A phenylalanine sits on one helix of this RidA family protein, the lone aromatic in a site of small, polar and charged residues spread over helices and loops. The binder modeled against it was a nanobody, and a script chose the changes. Every structure and every gain or loss in binding here was computed, and none was measured.

The target: MKALAPQSIAAPFGHYSHGIAAGPVVVTSGQLALCPDGSIPEGVEAQADFVFAALRAILAEDGLDFSDVLRFSSFVTRREDMKGYMAARDRACAGLAVKPASTLMIVSGFTRPEFLVEIEALALRRG

The starting nanobody: QVQLVESGGGLVQPGRSLRLSCAASGYDIKYELMAWYRQAPGKQRELVASILSEKVIYYADSVKGRFTISRDNGKNTVYLQMNSLKPEDTAVYYCNVVGFKYWGQGTQVTVSS

Co-folded model of the target and the binder:
């Protein structure tokens, strides 16, 4: 198995990897909008844009992009934030011929109250 | 279809400034995390700075306080203002959307006396 550790995102909070590649399968940890300098973007939509960029960076460590993603699983903390998340997701997926499968849930929170969204990806190397 | 063209590099003396530009075409970079990277001979490419918005910006410790990243979404362009240049800043500089696998030719920055 290969750990994926792009320089452009903050280091993991503990003993886990941002992504794991094993044969054709690539998975990511859930990503939160923590910039490398410790700042957190304001608002769910800016956070989701950042998280999608982080997911893109993790997949690129193994040569993949969003056309290889089978599923995004996404979690927001408030129902009113669904719309902002969906705007970011729709932009991230706009150029894809086949859109990934999607799960969106409302959860009670993450490791810090400023985090409004967390997203993970399951991808498959095709060919 | 996505093209990123870096420009503005050159040969300068230590302590001087350069301003790099990155013009994107074929892709709207407005909502993307854009970054400048650099690669010195024999070394791995390293992240120099990244920008999501005017309020969400990152700098590597080696350039913090000397370099400023900015963007002009109307021109689909990202900039890197490099002040107080040191010989250690000598490298080919590249811009990219964070996570994209395609790279332009880059622009050479050489800082030497």
């Amino acid at each position: 198995m290969k750990a994926l550790a792009p320089q452009s995102i903050a280091a993991p909070f503990g003993h886990y990897s941002h992504g794991i590649a094993a044969g054709p399968v690539v998975v990511t940890s859930g990503q939160l909008a923590l910039c490398p300098d410790g700042s957190i973007p304001e608002g769910v939509e800016a956070q989701a844009d950042f998280v999608f960029a982080a997911l893109r960076a993790i997949l690129a460590e193994d040569g993949l992009d969003f056309s290889d993603v089978l599923r995004f699983s996404s979690f927001v903390t408030r129902r009113e934030d669904m719309k902002g998340y969906m705007a970011a997701r729709d932009r991230a997926c706009a150029g894809l011929a086949v859109k990934p499968a999607s799960t969106l849930m409302i959860v009670s929170g993450f490791t810090r109250p400023e985090f409004l969204v967390e997203i993970e990806a399951l991808a498959l190397r095709r060919g | 279809q996505v093209q990123l063209v870096e420009s503005g590099g050159g040969l300068v003396q230590p302590g001087r400034s350069l301003r790099l530009s990155c013009a994107a075409s074929g892709y709207d970079i407005k909502y993307e995390l854009m970054a400048w990277y650099r690669q010195a001979p024999g070394k791995q490419r390293e992240l120099v700075a990244s920008i999501l918005s005017e309020k969400v910006i990152y700098y590597a410790d080696s350039v913090k306080g000397r370099f400023t990243i900015s963007r002009d979404n109307g021109k689909n362009t990202v900039y890197l203002q490099m002040n107080s240049l040191k010989p250690e800043d000598t490298a080919v500089y590249y811009c990219n959307v964070v996570g994209f696998k395609y790279w332009g030719q880059g622009t050479q920055v050489t800082v030497s006396s």

Numbering runs sequentially along each chain, without any antibody scheme. At the start, the nanobody's L33 and L52 lay against that phenylalanine, the target's F50, while its E32 and K101 formed salt bridges to the target's R56 and D65, respectively.

The first variant changed L to I at position 33 in CDR1, where leucine touched the target's F50 and A53. When it was introduced, the predicted complex was weaker. No reliable binding geometry emerged, perhaps because a side chain that branches next to the backbone fits poorly here.

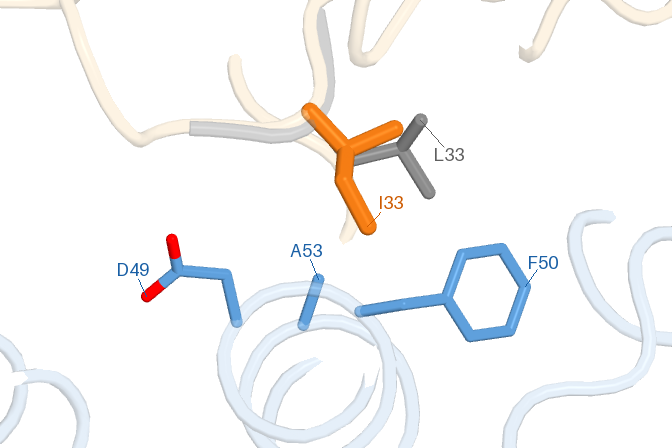
L to I at position 33, overlaid on the earlier pose near D49, F50 and A53, with the old side chain gray, the new one orange and target residues blue. Only one of the repeated predictions is pictured each time, with dashes for its possible hydrogen bonds; the text follows the consensus of the predictions, so the two can differ.

Next came L to F at position 52 in CDR2, with G to I at 99 and F to R at 100 in CDR3. The leucine had rested on the target's F50, the glycine had grazed R56, A57 and A60, and the phenylalanine had leaned on R56. When these were modeled, the complex was destabilized. Its arrangement was uncertain, and no single change could be blamed.

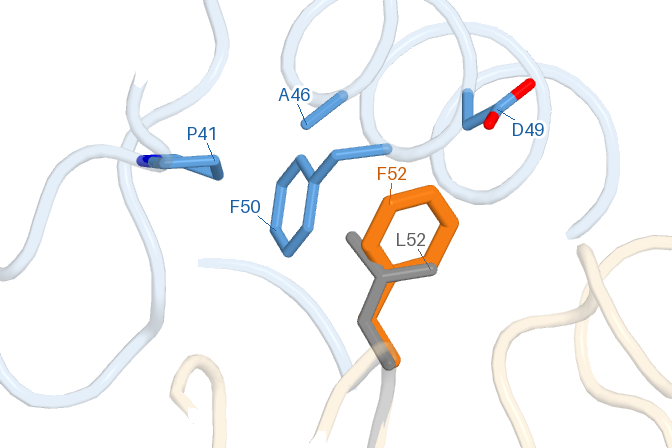
L to F at position 52, overlaid on the earlier pose near the target's P41, A46, D49 and F50.

V to S at position 98 replaced a CDR3 valine that lay against the target's S8. The thing to know about this change is that it weakened the predicted interaction. The nanobody could not be placed with confidence, and serine may have offered too little nonpolar surface.

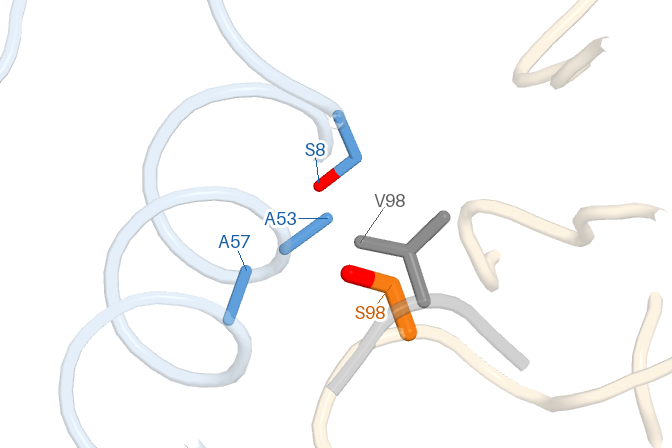
V to S at position 98, with the target's S8, A53 and A57.

Another variant combined K to H at position 55 and V to T at 56, both in CDR2, with K to R at 101 in CDR3. K55 had no consistent partner, V56 touched the target's P41, and K101 paired with its D65. Their effect on the target: a probable large improvement. This became the best design so far.

The nanobody shifted. Its H55 lay against the target's C35 and D37, hydrogen bonding to the latter, and its T56 met P36. Its R101 formed salt bridges with both D65 and D68 and a hydrogen bond to the backbone of G63, as arginine's broad charged tip allows. The nanobody's Y58 left the target's P36 for Q7 and S8, and its L33 eased off A53. The credit belonged to the three changes together.

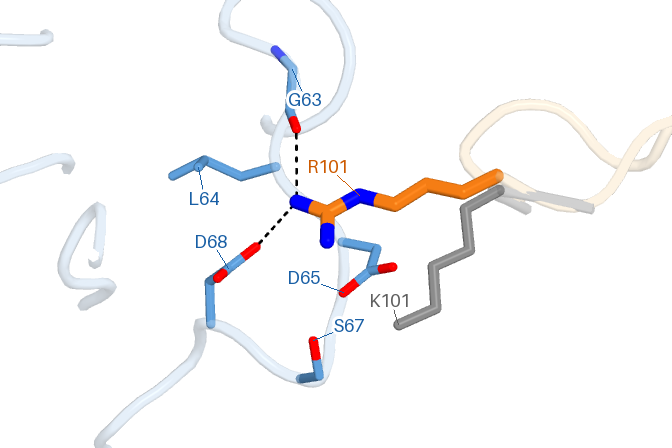
K to R at position 101, with the old binder overlaid on the new pose near the target's G63, D65 and D68.

On that design, Y to T at position 58 replaced the CDR2 tyrosine that touched the target's Q7 and S8 and hydrogen bonded to Q7. With threonine introduced, the predicted complex was much weaker. Only the S8 contact survived, suggesting that the short side chain could not reach Q7.

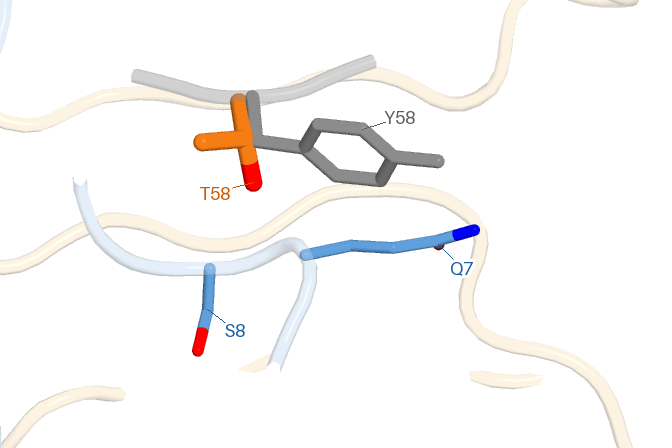
Y to T at position 58, with the target's Q7 and S8.

R to P at position 101 swapped out the arginine engaging the target's G63, D65 and D68. When proline was modeled, the complex was strongly destabilized. No dependable pose remained, plausibly because proline has neither the charge nor the hydrogen bond donors for that acidic patch.

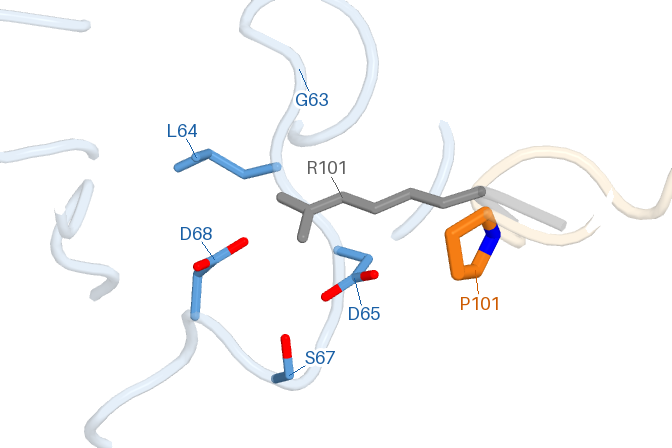
R to P at position 101, overlaid on the earlier pose near the target's G63, D65 and D68.

Then came E to A at position 32 in CDR1, I to K at 57 in CDR2, and R back to K at 101. E32 had paired with the target's R56, I57 had no regular contact, and R101 held the aspartates. Together they greatly weakened the predicted interaction. The placement was unresolved. Losing the salt bridge to R56 may have mattered, but that change was never tested alone.

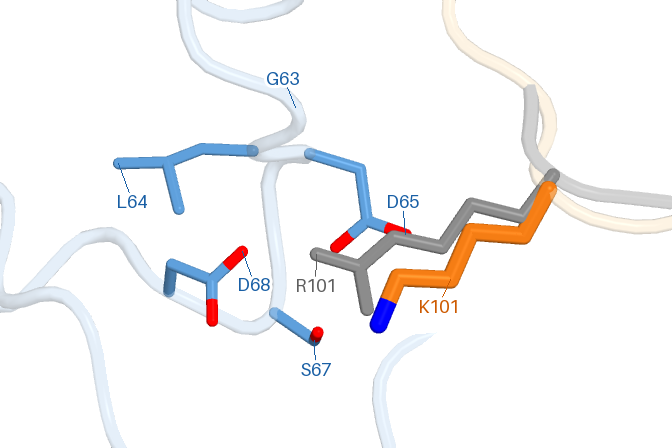
R to K at position 101, overlaid on the earlier pose near the target's G63, D65 and D68.

Y to H at position 31 in CDR1 arrived with L to V at 33 and L to F at 52. The tyrosine had rested on the target's D49 and R91, L33 now only brushed S8, I9, A53 and A57, and L52 touched F50. The effect on the target: a probable severe impairment. With no trustworthy pose, contacts could not explain it.

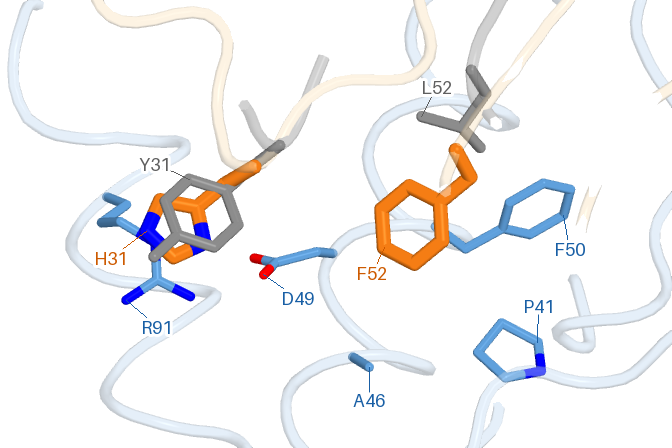
Y to H at position 31 and L to F at 52, with the target's D49, F50 and R91.

The next variant made Y to Q at position 27 in CDR1, Y to W at 31 and Y to H at 58. These tyrosines had, respectively, skimmed the target's R56, lain on D49 and R91, and engaged Q7 and S8. With all three replaced, the predicted complex was far weaker. The geometry was too uncertain to separate their effects.

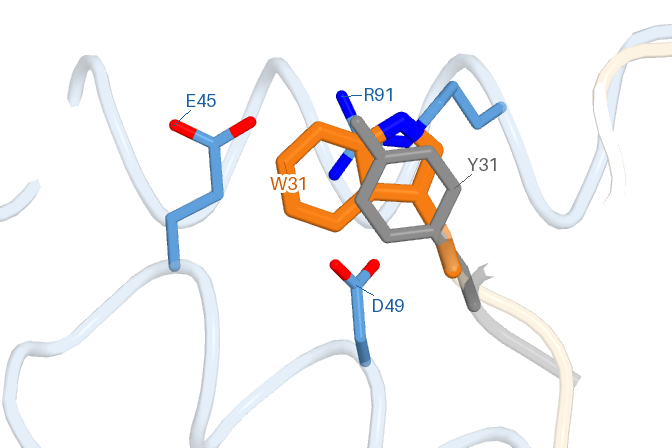
Y to W at position 31, with the target's E45, D49 and R91.

Y to F at position 58 removed just the hydroxyl from the tyrosine bonded to the target's Q7. When this was modeled, the complex was destabilized. The ring still touched Q7 and S8, but the hydrogen bond was gone. Since threonine had cost more, both ring and hydroxyl appeared to contribute.

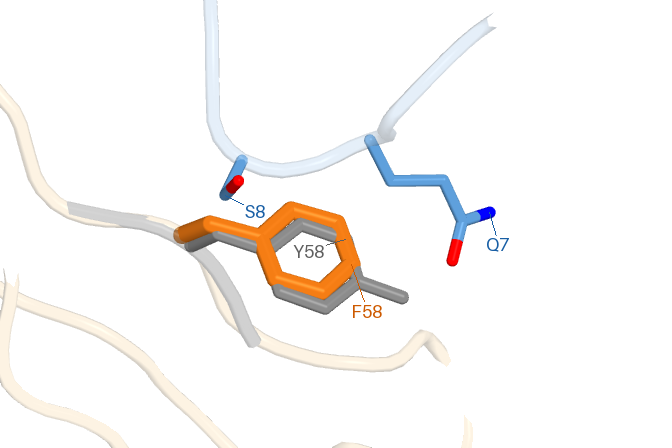
Y to F at position 58, with the target's Q7 and S8.

H to Y at position 55 enlarged the ring that touched the target's C35 and hydrogen bonded to its D37. This change sharply weakened the predicted interaction. No convincing pose was found, and tyrosine may have been too long to reproduce histidine's bond.

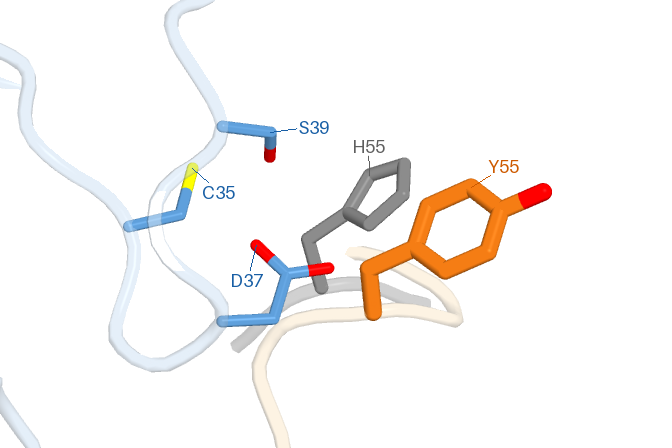
H to Y at position 55, overlaid on the earlier pose near the target's C35, D37 and S39.

F to K at position 100 exchanged the ring lying on the target's R56 for a flexible, charged chain. Lysine against this target: a probable impairment. It put one positive charge near another, likely causing repulsion where an aromatic face had suited arginine. The nanobody's L52 gained contact with the target's A53, but its R101 lost the salt bridge to D68 and its packing against D65.

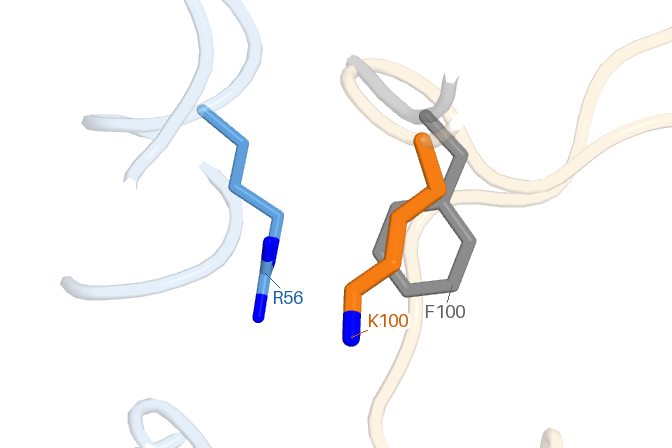
F to K at position 100, with the target's R56.

S to N at position 50 of the nanobody altered a CDR2 serine that only just reached the target's S8. When asparagine was introduced, the predicted complex was much weaker. Its structure was unsettled. So light a contact explained little, though room there may have been limited.

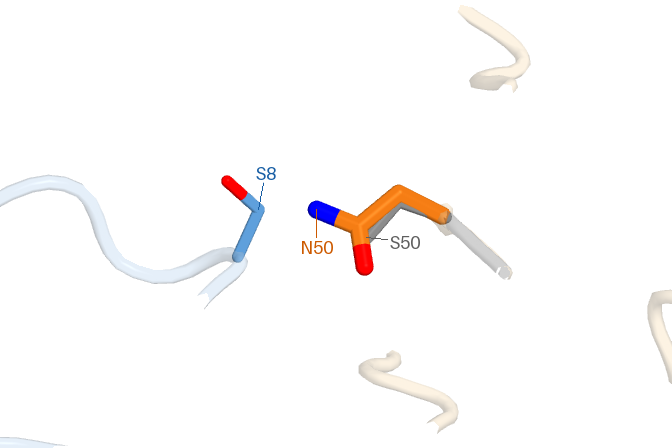
S to N at position 50, overlaid on the earlier pose near the target's S8.

Y to P at position 31 replaced the ring resting on the target's D49 and R91. When it was modeled, the complex was markedly destabilized. Proline hardly reached either residue, so the cost probably came from lost packing, perhaps with some strain in CDR1.

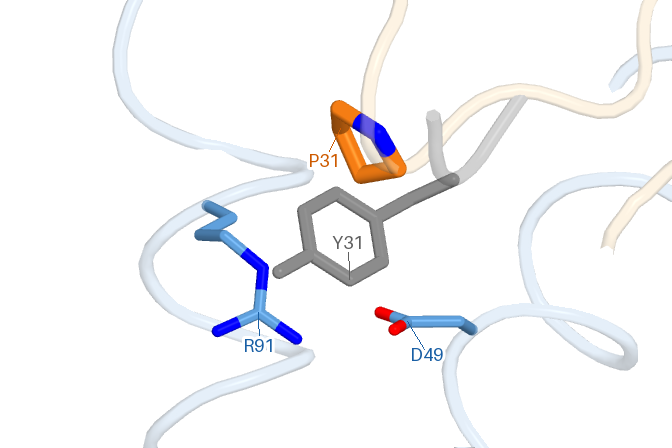
Y to P at position 31, with the target's D49 and R91.

Y to P at position 58 made the same swap beside the target's Q7 and S8. It greatly weakened the predicted interaction. Proline touched the target's P36 instead, and the nanobody's I57 gained C35 and P36 while its L33 regained A53. But its H55 lost D37 and its T56 lost P36, suggesting a disturbance across CDR2.

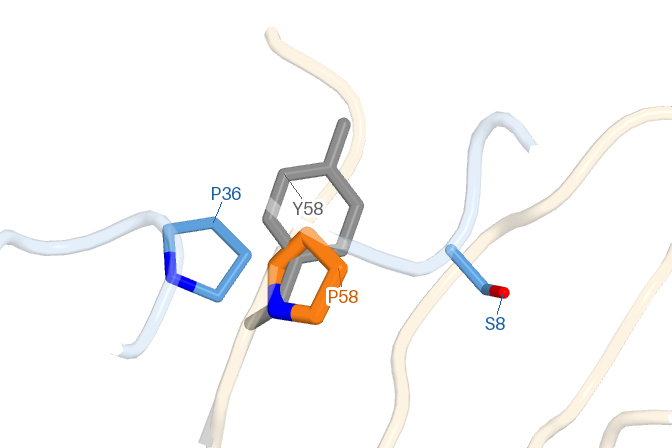
Y to P at position 58, with the old binder overlaid on the new pose near the target's S8 and P36.

Y to I at position 31, Y to W at 58 and R to G at 101 followed as a set. The old residues had met the target's D49 and R91, its Q7 and S8, and its acidic patch, respectively. Their joint effect: a probable large impairment. No clear pose emerged, possibly because several anchors were altered at once.

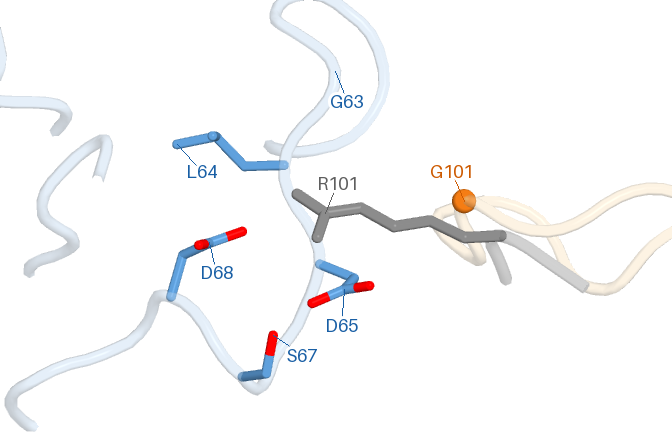
R to G at position 101, with the target's G63, D65 and D68.

L to M at position 33 revisited the leucine in faint contact with the target's S8, I9, A53 and A57. When methionine was introduced, the predicted complex was tighter, making this the best design so far. M33 settled against the target's S8, and the nanobody's L52 picked up A53. A flexible, unbranched chain may have fitted where isoleucine did not.

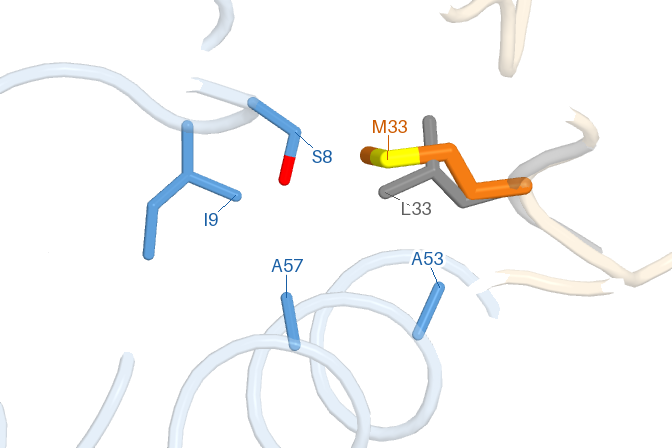
L to M at position 33, with the target's S8, I9, A53 and A57.

With methionine kept, L to Y at position 52 replaced the leucine touching the target's F50 and A53. When tyrosine was modeled, the complex was stabilized, and the change was kept. Y52 preserved both contacts and added a hydrogen bond to the backbone of F50, a likely source of the gain. Phenylalanine had only been tried here alongside other changes, so it was no clean test of the hydroxyl.

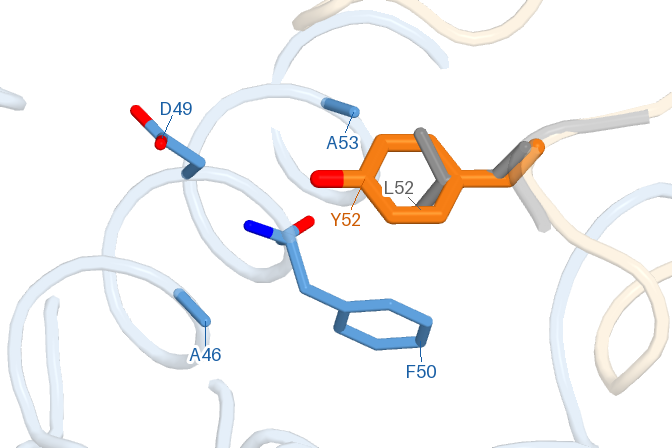
L to Y at position 52, with the target's A46, D49, F50 and A53.

That variant was the best overall, carrying M33, Y52, H55, T56 and R101. Its predicted binding was far better than the start's, and its interface was modeled with confidence.

The final nanobody: QVQLVESGGGLVQPGRSLRLSCAASGYDIKYEMMAWYRQAPGKQRELVASIYSEHTIYYADSVKGRFTISRDNGKNTVYLQMNSLKPEDTAVYYCNVVGFRYWGQGTQVTVSS

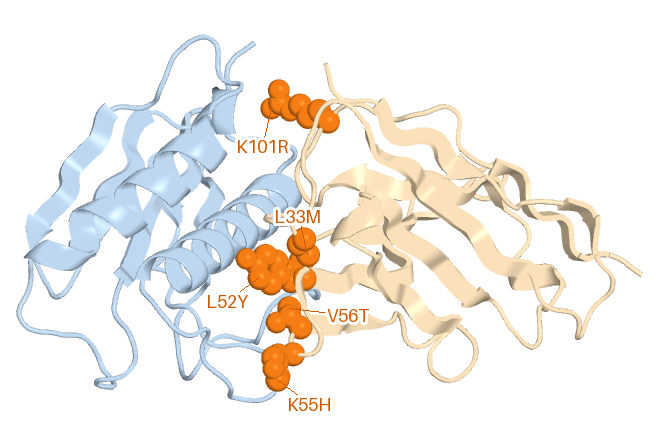
The final complex, with the target pale blue, the nanobody pale orange and side chains differing from the start as orange spheres.

For this target, the predictions favored rings that could also hydrogen bond: the nanobody's Y52 at the target's F50, its H55 at D37 and its Y58 at Q7. They favored arginine at 101 for the target's D65 and D68, and phenylalanine at 100 against R56, with E32 supplying the opposite charge. Tyrosine at 31 covered the target's D49 and R91, while methionine at 33, threonine at 56 and valine at 98 filled in against S8, P36 and A57, respectively. The predictions argued against proline at nanobody positions 31, 58 and 101, branching next to the backbone at 33, larger side chains at 50 and 55, serine at 98, and a positive charge beside the target's R56.